Side-chain substitutions in a nanobody against S-adenosylmethionine decarboxylase proenzyme

The target, S-adenosylmethionine decarboxylase proenzyme: MGIHIIAEFLGVSPEKISKVEKLREILDRVVAKSNLHVISSSFHQFEPYGVSAVYLLSESHLSIHTWPEHSYAALDIFTCGKNGPAFKAFKLLVEELQPKTVKKKVIRREFLERKSGN

The starting nanobody: QVQLQESGGGLVQPGGSLRLSCAASGFNFNEGVMSWVRQAPGEGREWVSSIMLREGIAYYADSVKGRFTIARDNVKNTLYLLMDSLKSDDTAVYYCAKPGPELGGPLSFAYWGQGTQVTVSS

Co-folded model of the target and the binder:
Amino acid sequence: MGIHIIAEFLGVSPEKISKVEKLREILDRVVAKSNLHVISSSFHQFEPYGVSAVYLLSESHLSIHTWPEHSYAALDIFTCGKNGPAFKAFKLLVEELQPKTVKKKVIRREFLERKSGN
Amino acid sequence: QVQLQESGGGLVQPGGSLRLSCAASGFNFNEGVMSWVRQAPGEGREWVSSIMLREGIAYYADSVKGRFTIARDNVKNTLYLLMDSLKSDDTAVYYCAKPGPELGGPLSFAYWGQGTQVTVSS
């Protein structure tokens, strides 16, 4: 079973999301504190501002795309396991980026059992 | 059509103050984000400050925090940058900028003014 979190961070300081160097520091802390095992990561710096970043994890991924000109970031976290690292990583991202508003959807990925609910 | 026009730049001594204005038209001045961006000679553009127009929430680059204040007047459709304690490092052309109405690829300031020169020298 996997947990897939898709979120919009509104009202994020452009200073935190404009350049690869700052955002990499933030993301590295989040991944480390979430006990996620990084296989590789890729960062792209848009000029003059804006970052796209993807972390390939042992069983999952974490991605973020930023629009500092809108004070906005879009993120996608997928991890395997119940109540697992996805929620912890998400919580830590909220703490680090301090968005004014968060819009979140959580999707559970299951192939052996359909959701009970009539 | 969106139009942005900066004014208020000039020559000032270190420690001085200036107020920049950006007259805006052609869009709803109660929505979205507007920014001040500057460019010093021979350098790339540097983000200075942003404001969420509806909420009034302001953000500042570390280099100007505590010295500059961004403000807006929704009646006059004008964006301001109040600059205090100016330093020689603040010498630049200052632009107000607005992204387009849609999310494009990252970094889409669609509209810029012509800029106003700020020169800080003794």

The site brings together several stretches of the target: Gly11 to Glu15, the loop from Phe46 to Gly50, and the segment from Thr66 to Tyr72, along with Lys100. It offers aromatic rings, acidic side chains and backbone groups available for hydrogen bonding. The binder meets it through all three CDRs and part of the framework. Numbering is sequential along each chain and follows no antibody scheme. All structures and binding effects described here are inferred by computation rather than observed.

1. The first trial makes the substitution L107G in CDR3, where the leucine lies against the target's Glu47, Pro48 and Tyr49. The predicted outcome is a more stable complex, and this variant becomes the parent sequence, the one that subsequent trials modify and are compared with. The Gly107 backbone hydrogen-bonds to target Glu69 and the backbone of Tyr49, while binder Pro106 gains contact with target Trp67. Removing the side chain probably lets the main chain approach closely enough to make these bonds.

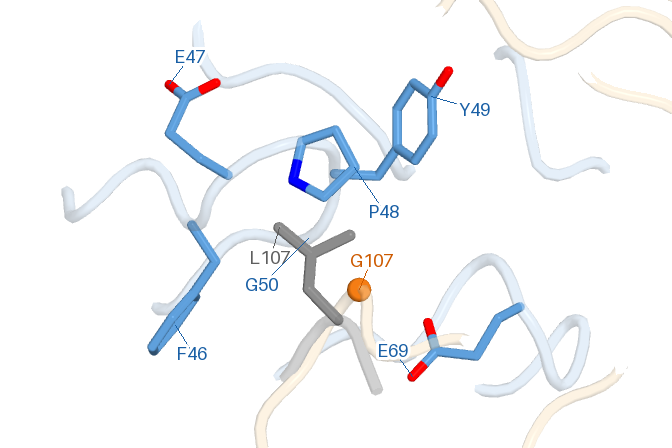
L107G, with the old side chain in gray, the new residue in orange and target residues, including Glu47, Tyr49 and Glu69, in blue. In every panel, a dashed line is a polar contact in that particular model; a bond that most other predictions lack is treated as absent in the text.

2. P99Y replaces a CDR3 proline that rests on the target's Glu69 and His70. The substitution is expected to weaken the complex greatly, so the parent sequence stays. The variant cannot be placed reliably on the target, which leaves no contacts to interpret. Tyrosine may be too large here, or the loop may need proline's constraint.

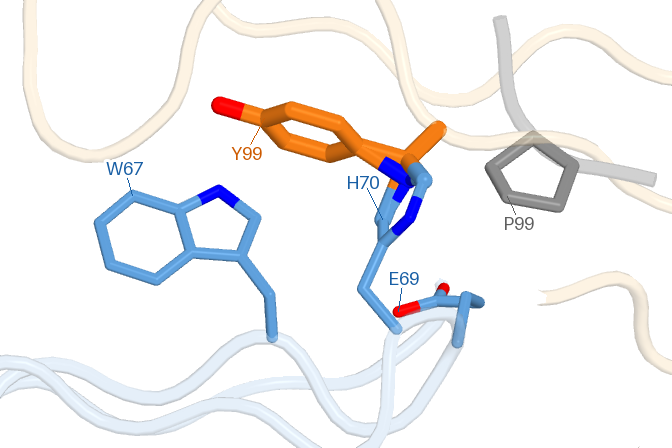
P99Y beside target Trp67, Glu69 and His70.

3. G104W and P106V come together in CDR3. Gly104 bonds through its backbone to target Trp67, and Pro106 lies against target Phe46 and Trp67. Given both, the binder is predicted to bind worse, and neither is kept. Val106 retains the aromatic contacts and adds target Gly50, while Trp104 finds no lasting partner. The lost bond to Trp67 is a plausible cause, though the trial does not separate the substitutions.

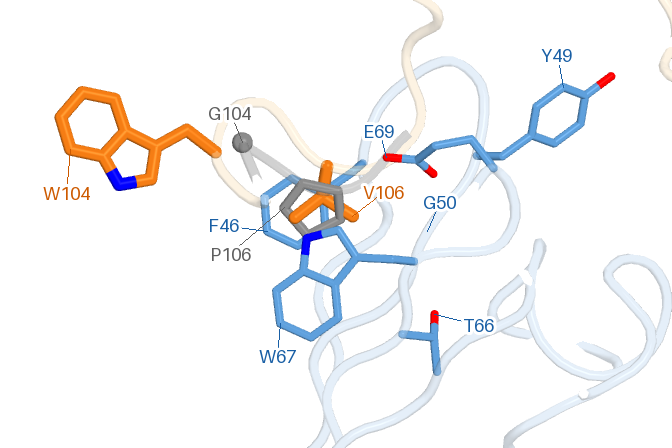
G104W and P106V, with target residues including Phe46, Gly50 and Trp67.

4. I57V shortens a CDR2 side chain that touches target Lys100. The computed outcome is an essentially unchanged complex, and the parent sequence keeps isoleucine. Valine still reaches the lysine, so the extra carbon seems to contribute little.

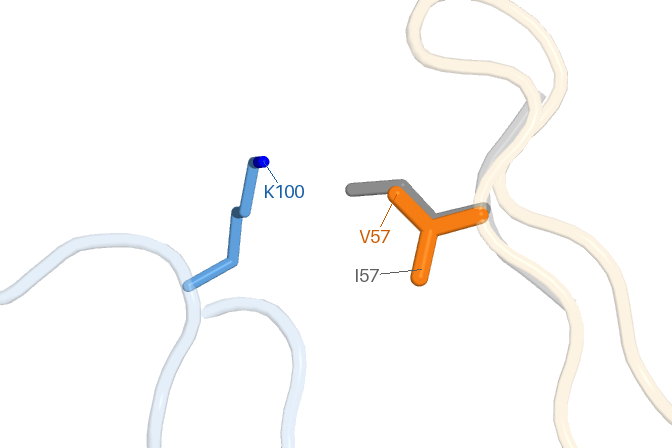
I57V next to target Lys100.

5. F109L alters a CDR3 residue whose ring contacts the target's Tyr49 and Glu69. It is expected to weaken the complex and is set aside. Leucine keeps Glu69 but loses Tyr49. Elsewhere, binder Val33 reaches target Glu69 and binder Pro106 reaches target Gly50, apparently without making up for the broad, flat surface of the ring.

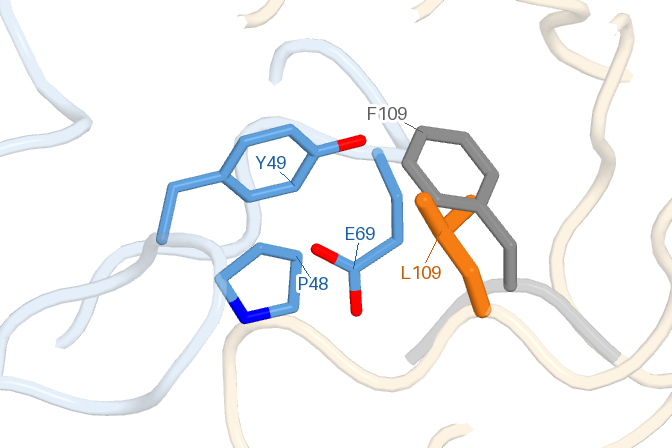
F109L with target Pro48, Tyr49 and Glu69.

6. G104I, on its own, adds a branched side chain where the binder's backbone bonds to target Trp67. With this substitution the binder is predicted to bind worse, so glycine stays. The hydrogen bond survives, and the contacts therefore do not explain the loss. The loop may prefer a backbone conformation that comes more easily to glycine.

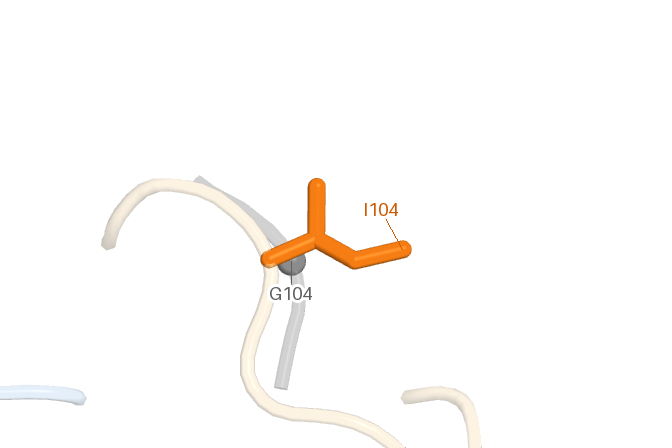
G104I, with no target residue near enough to be drawn.

7. I57S is paired with G104I, changing the residues that meet target Lys100 and Trp67, respectively. The predicted outcome is a less stable complex, and the pair is dropped. Both new residues only graze their partners. Since G104I is unfavorable alone, we cannot tell whether serine adds a cost.

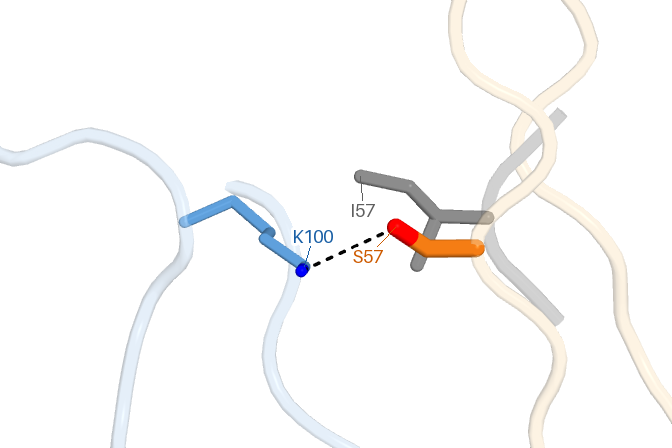
I57S next to target Lys100.

8. Y59K and G100Y are tried together. Tyr59, in CDR2, lies along target Gly11 to Pro14 and hydrogen-bonds to the Gly11 backbone, while Gly100, in CDR3, just brushes target His70. The pair is expected to weaken the complex severely and is not carried forward. No dependable bound arrangement emerges. Either the loss of the ring at 59 or the added bulk at 100 could be responsible.

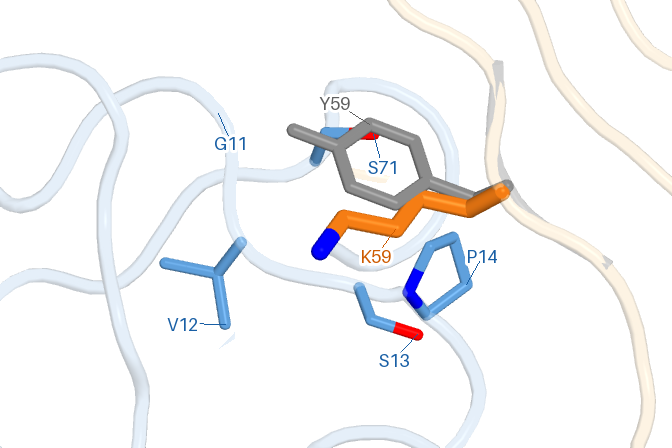
Y59K, with the variant laid onto the parent sequence's pose, near target Gly11 to Pro14 and Ser71.

9. Y59F removes the hydroxyl from the tyrosine that bonds to target Gly11, and S108T adds a methyl group to a CDR3 serine whose backbone bonds to target Glu69. Given these, the binder is predicted to bind better, and the variant becomes the parent sequence. Phe59 gives up the hydrogen bond but still covers target Gly11 to Pro14, and Thr108 keeps the backbone bond. The contacts show no obvious source for the gain, and this trial alone cannot assign it to either substitution.

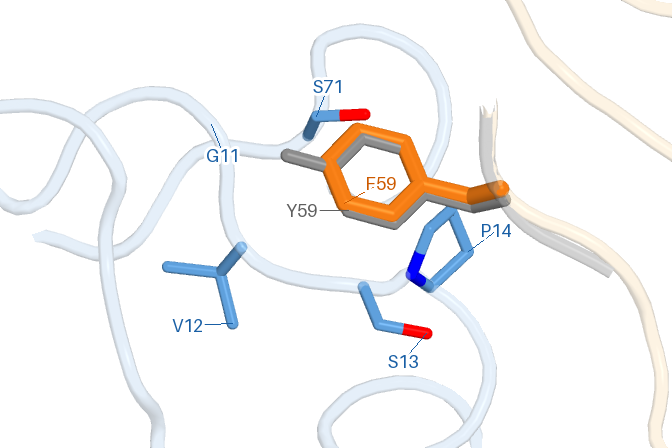
Y59F against target Gly11 to Pro14, with Ser71 also drawn.

10. F59Y restores the hydroxyl to the ring lying along target Gly11 to Pro14, leaving Thr108 in place. The computed outcome is a destabilized complex, so Phe59 stays. Tyrosine regains the bond to the Gly11 backbone but loses its nonpolar contact with that residue. A hydroxyl must shed water to enter an interface, and this bond may at best repay that cost.

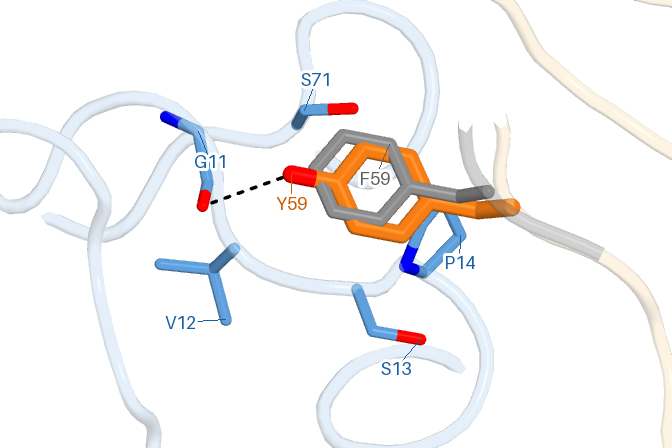
F59Y with target Gly11 to Pro14 and Ser71.

11. F109L is tried in the current parent sequence, where the ring contacts target Glu69. It is expected to weaken the complex, and phenylalanine is retained. Leucine still touches Glu69, as binder Val33 now does too. No lost partner accounts for the result, but its agreement with trial 5 suggests that the ring fills this space or supports CDR3 better.

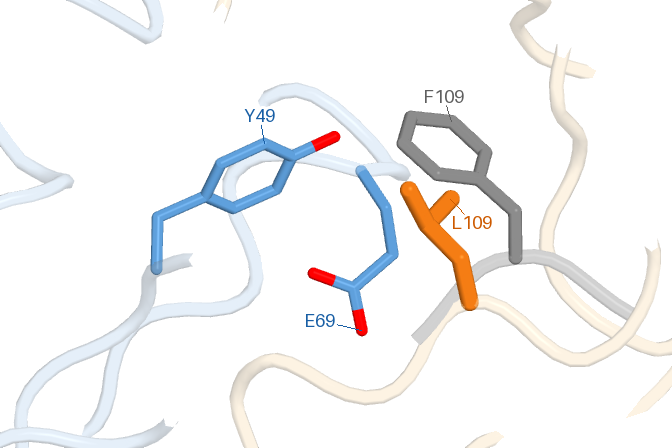
F109L near target Tyr49 and Glu69.

12. G105R puts a long, positively charged side chain on a CDR3 glycine that has only marginal contact with the target's Trp67 and Glu69. With it, the binder is predicted to bind better, and Arg105 joins the parent sequence. The arginine hydrogen-bonds to the backbone of target Glu47, probably giving CDR3 another anchor on that loop. Its charge may also suit the acidic surroundings, although no salt bridge is modelled.

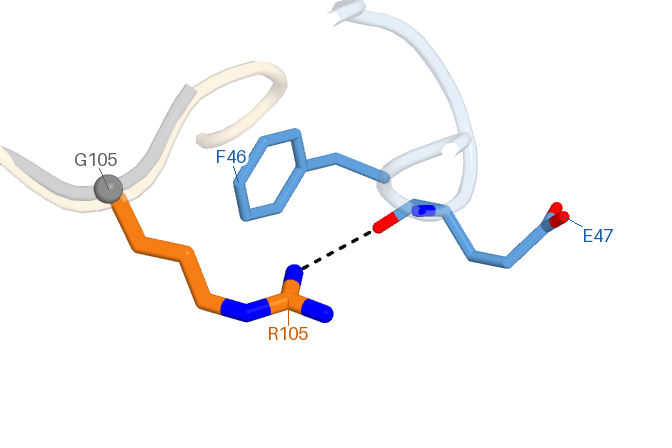
G105R beside target Phe46 and Glu47.

13. F59Y is combined with P106R. Phe59 now touches target Lys100 as well as Gly11 to Pro14, and Pro106 sits against target Phe46 and Trp67. The predicted outcome is a less stable complex, and the parent sequence stands. Tyr59 bonds to Gly11 but loses Lys100. Arg106 keeps the aromatic contacts and hydrogen-bonds to target Ser52 and His65 and the backbones of Val51 and Thr66, while binder Arg105 loses its bond to target Glu47. The new polar contacts may not repay burying a charge and disturbing the loop, though the tyrosine could share the blame.

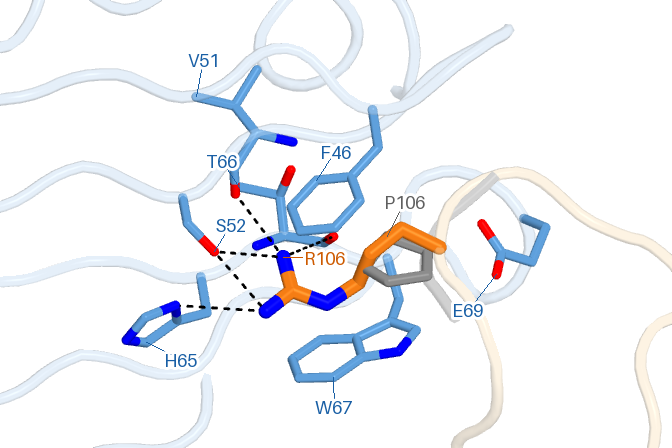
P106R among target residues including Phe46, Ser52, His65 and Trp67.

14. P99N and P106L replace the proline on target Glu69 and His70 and the proline on target Phe46 and Trp67. Together they are expected to weaken the complex greatly, and both prolines stay. Locally the fit looks reasonable: Asn99 hydrogen-bonds to His70, Leu106 meets both rings, and binder Arg45 reaches target Pro48. However, binder Arg105 and Gly107 lose their hydrogen bonds to the target. One or both prolines probably hold CDR3 in the shape those bonds require.

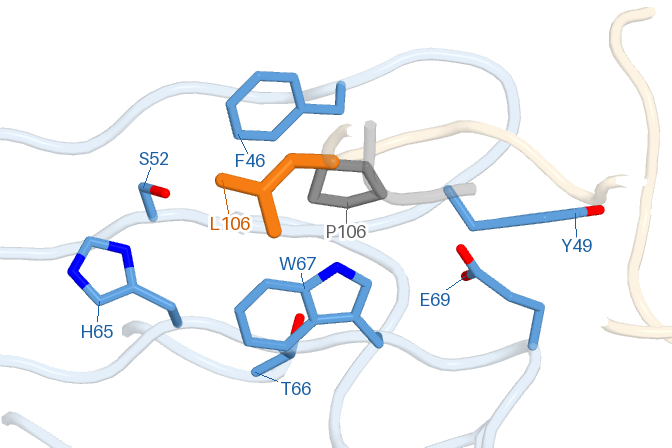
P106L with target residues including Phe46, Tyr49 and Trp67.

15. F59Y is tested alone with Arg105 present, at the ring that contacts target Gly11 to Pro14 and Lys100. The binder is predicted to bind about as well as before, and the parent sequence keeps Phe59. Tyrosine trades close contact with Gly11 and Lys100 for the bond to the Gly11 backbone, and binder Asp62 no longer rests against target Glu15. Taken with trial 10, this suggests that the hydroxyl brings no net benefit and that any penalty depends on the rest of the sequence.

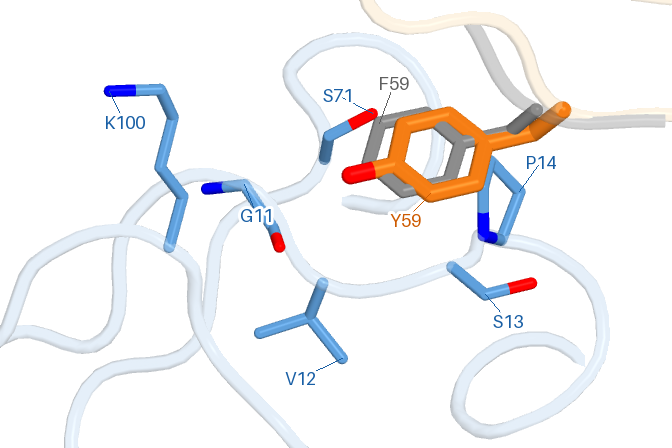
F59Y with target Gly11 to Pro14, Ser71 and Lys100.

16. R105M and T108K change the arginine that bonds to the backbone of target Glu47 and the threonine whose backbone bonds to target Glu69. The computed outcome is a complex of about the same stability, and the pair is not adopted. Met105 leans on target Phe46, while Lys108 gives up Glu69 and takes over the bond to Glu47. A positively charged donor may be able to serve that loop from either position.

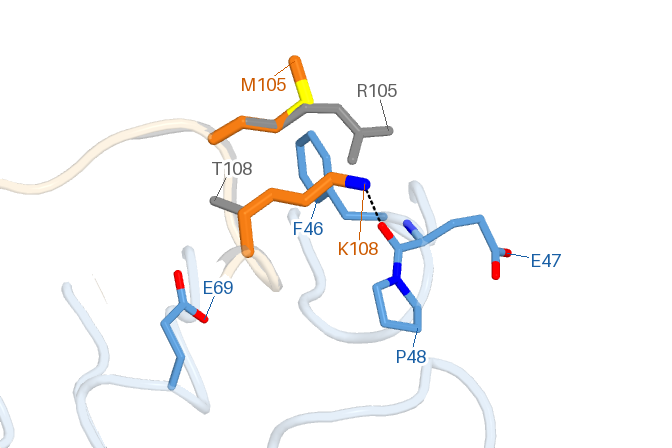
R105M and T108K near target Phe46, Glu47, Pro48 and Glu69.

17. L103I and G107D are made together. Leu103 nestles against the target's Trp67, His70 and Tyr72, and the Gly107 backbone bonds to target Tyr49 and Glu69. The pair is expected to weaken the complex severely and is discarded. Ile103 loses His70. Asp107 bonds to Trp67 but forfeits the glycine's bonds and brings a negative charge close to Glu69. Binder Pro106 leaves its aromatic partners, and binder Arg105 shifts from target Glu47 to Thr66 and Trp67. Crowding and repulsion at 107 plausibly displace the loop, although L103I may contribute.

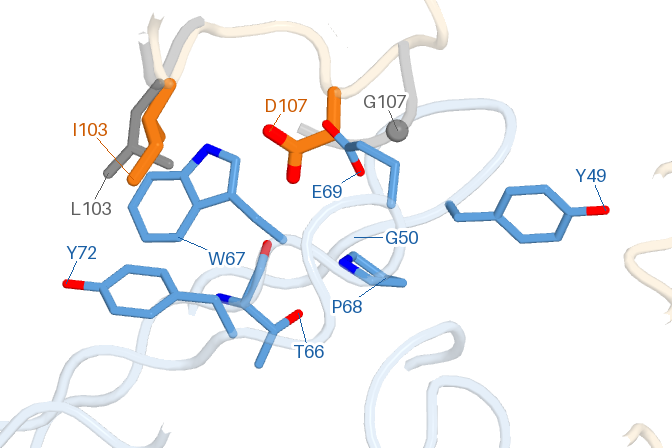
L103I and G107D with target residues including Tyr49, Trp67, Glu69 and Tyr72.

The best design of the series is the one from trial 12, carrying Y59F, G105R, L107G and S108T. Its interface is modelled with confidence, and it is predicted to bind far better than the starting nanobody.

Its sequence: QVQLQESGGGLVQPGGSLRLSCAASGFNFNEGVMSWVRQAPGEGREWVSSIMLREGIAFYADSVKGRFTIARDNVKNTLYLLMDSLKSDDTAVYYCAKPGPELGRPGTFAYWGQGTQVTVSS

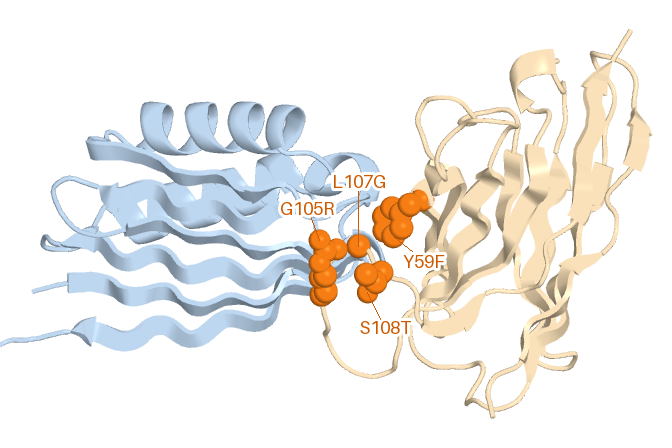
The final complex, with the target in pale blue, the binder in pale orange and the side chains that differ from the start as orange spheres.

The predictions favor a binder whose CDR3 lays its backbone close against the target's Tyr49, Trp67 and Glu69. In the binder, that means glycine at 104 and 107, with the prolines at 99 and 106 retained and phenylalanine in preference to leucine at 109. They also favor a long, positively charged side chain that reaches the backbone of target Glu47, supplied by Arg105 or about equally by Lys108 paired with Met105. Binder Leu103 covers target Trp67, His70 and Tyr72, and framework Trp47 meets target Pro14, Glu15 and Tyr49, though neither is tested alone.

In CDR2, the favored designs lay an aromatic ring at 59 along target Gly11 to Pro14, with phenylalanine matching or beating tyrosine, and accept isoleucine or valine at 57. The predictions argue against bulk at binder positions 99, 104 and 107, against combinations that put an acid beside target Glu69, and against gaining side-chain hydrogen bonds at the expense of those that already anchor CDR3.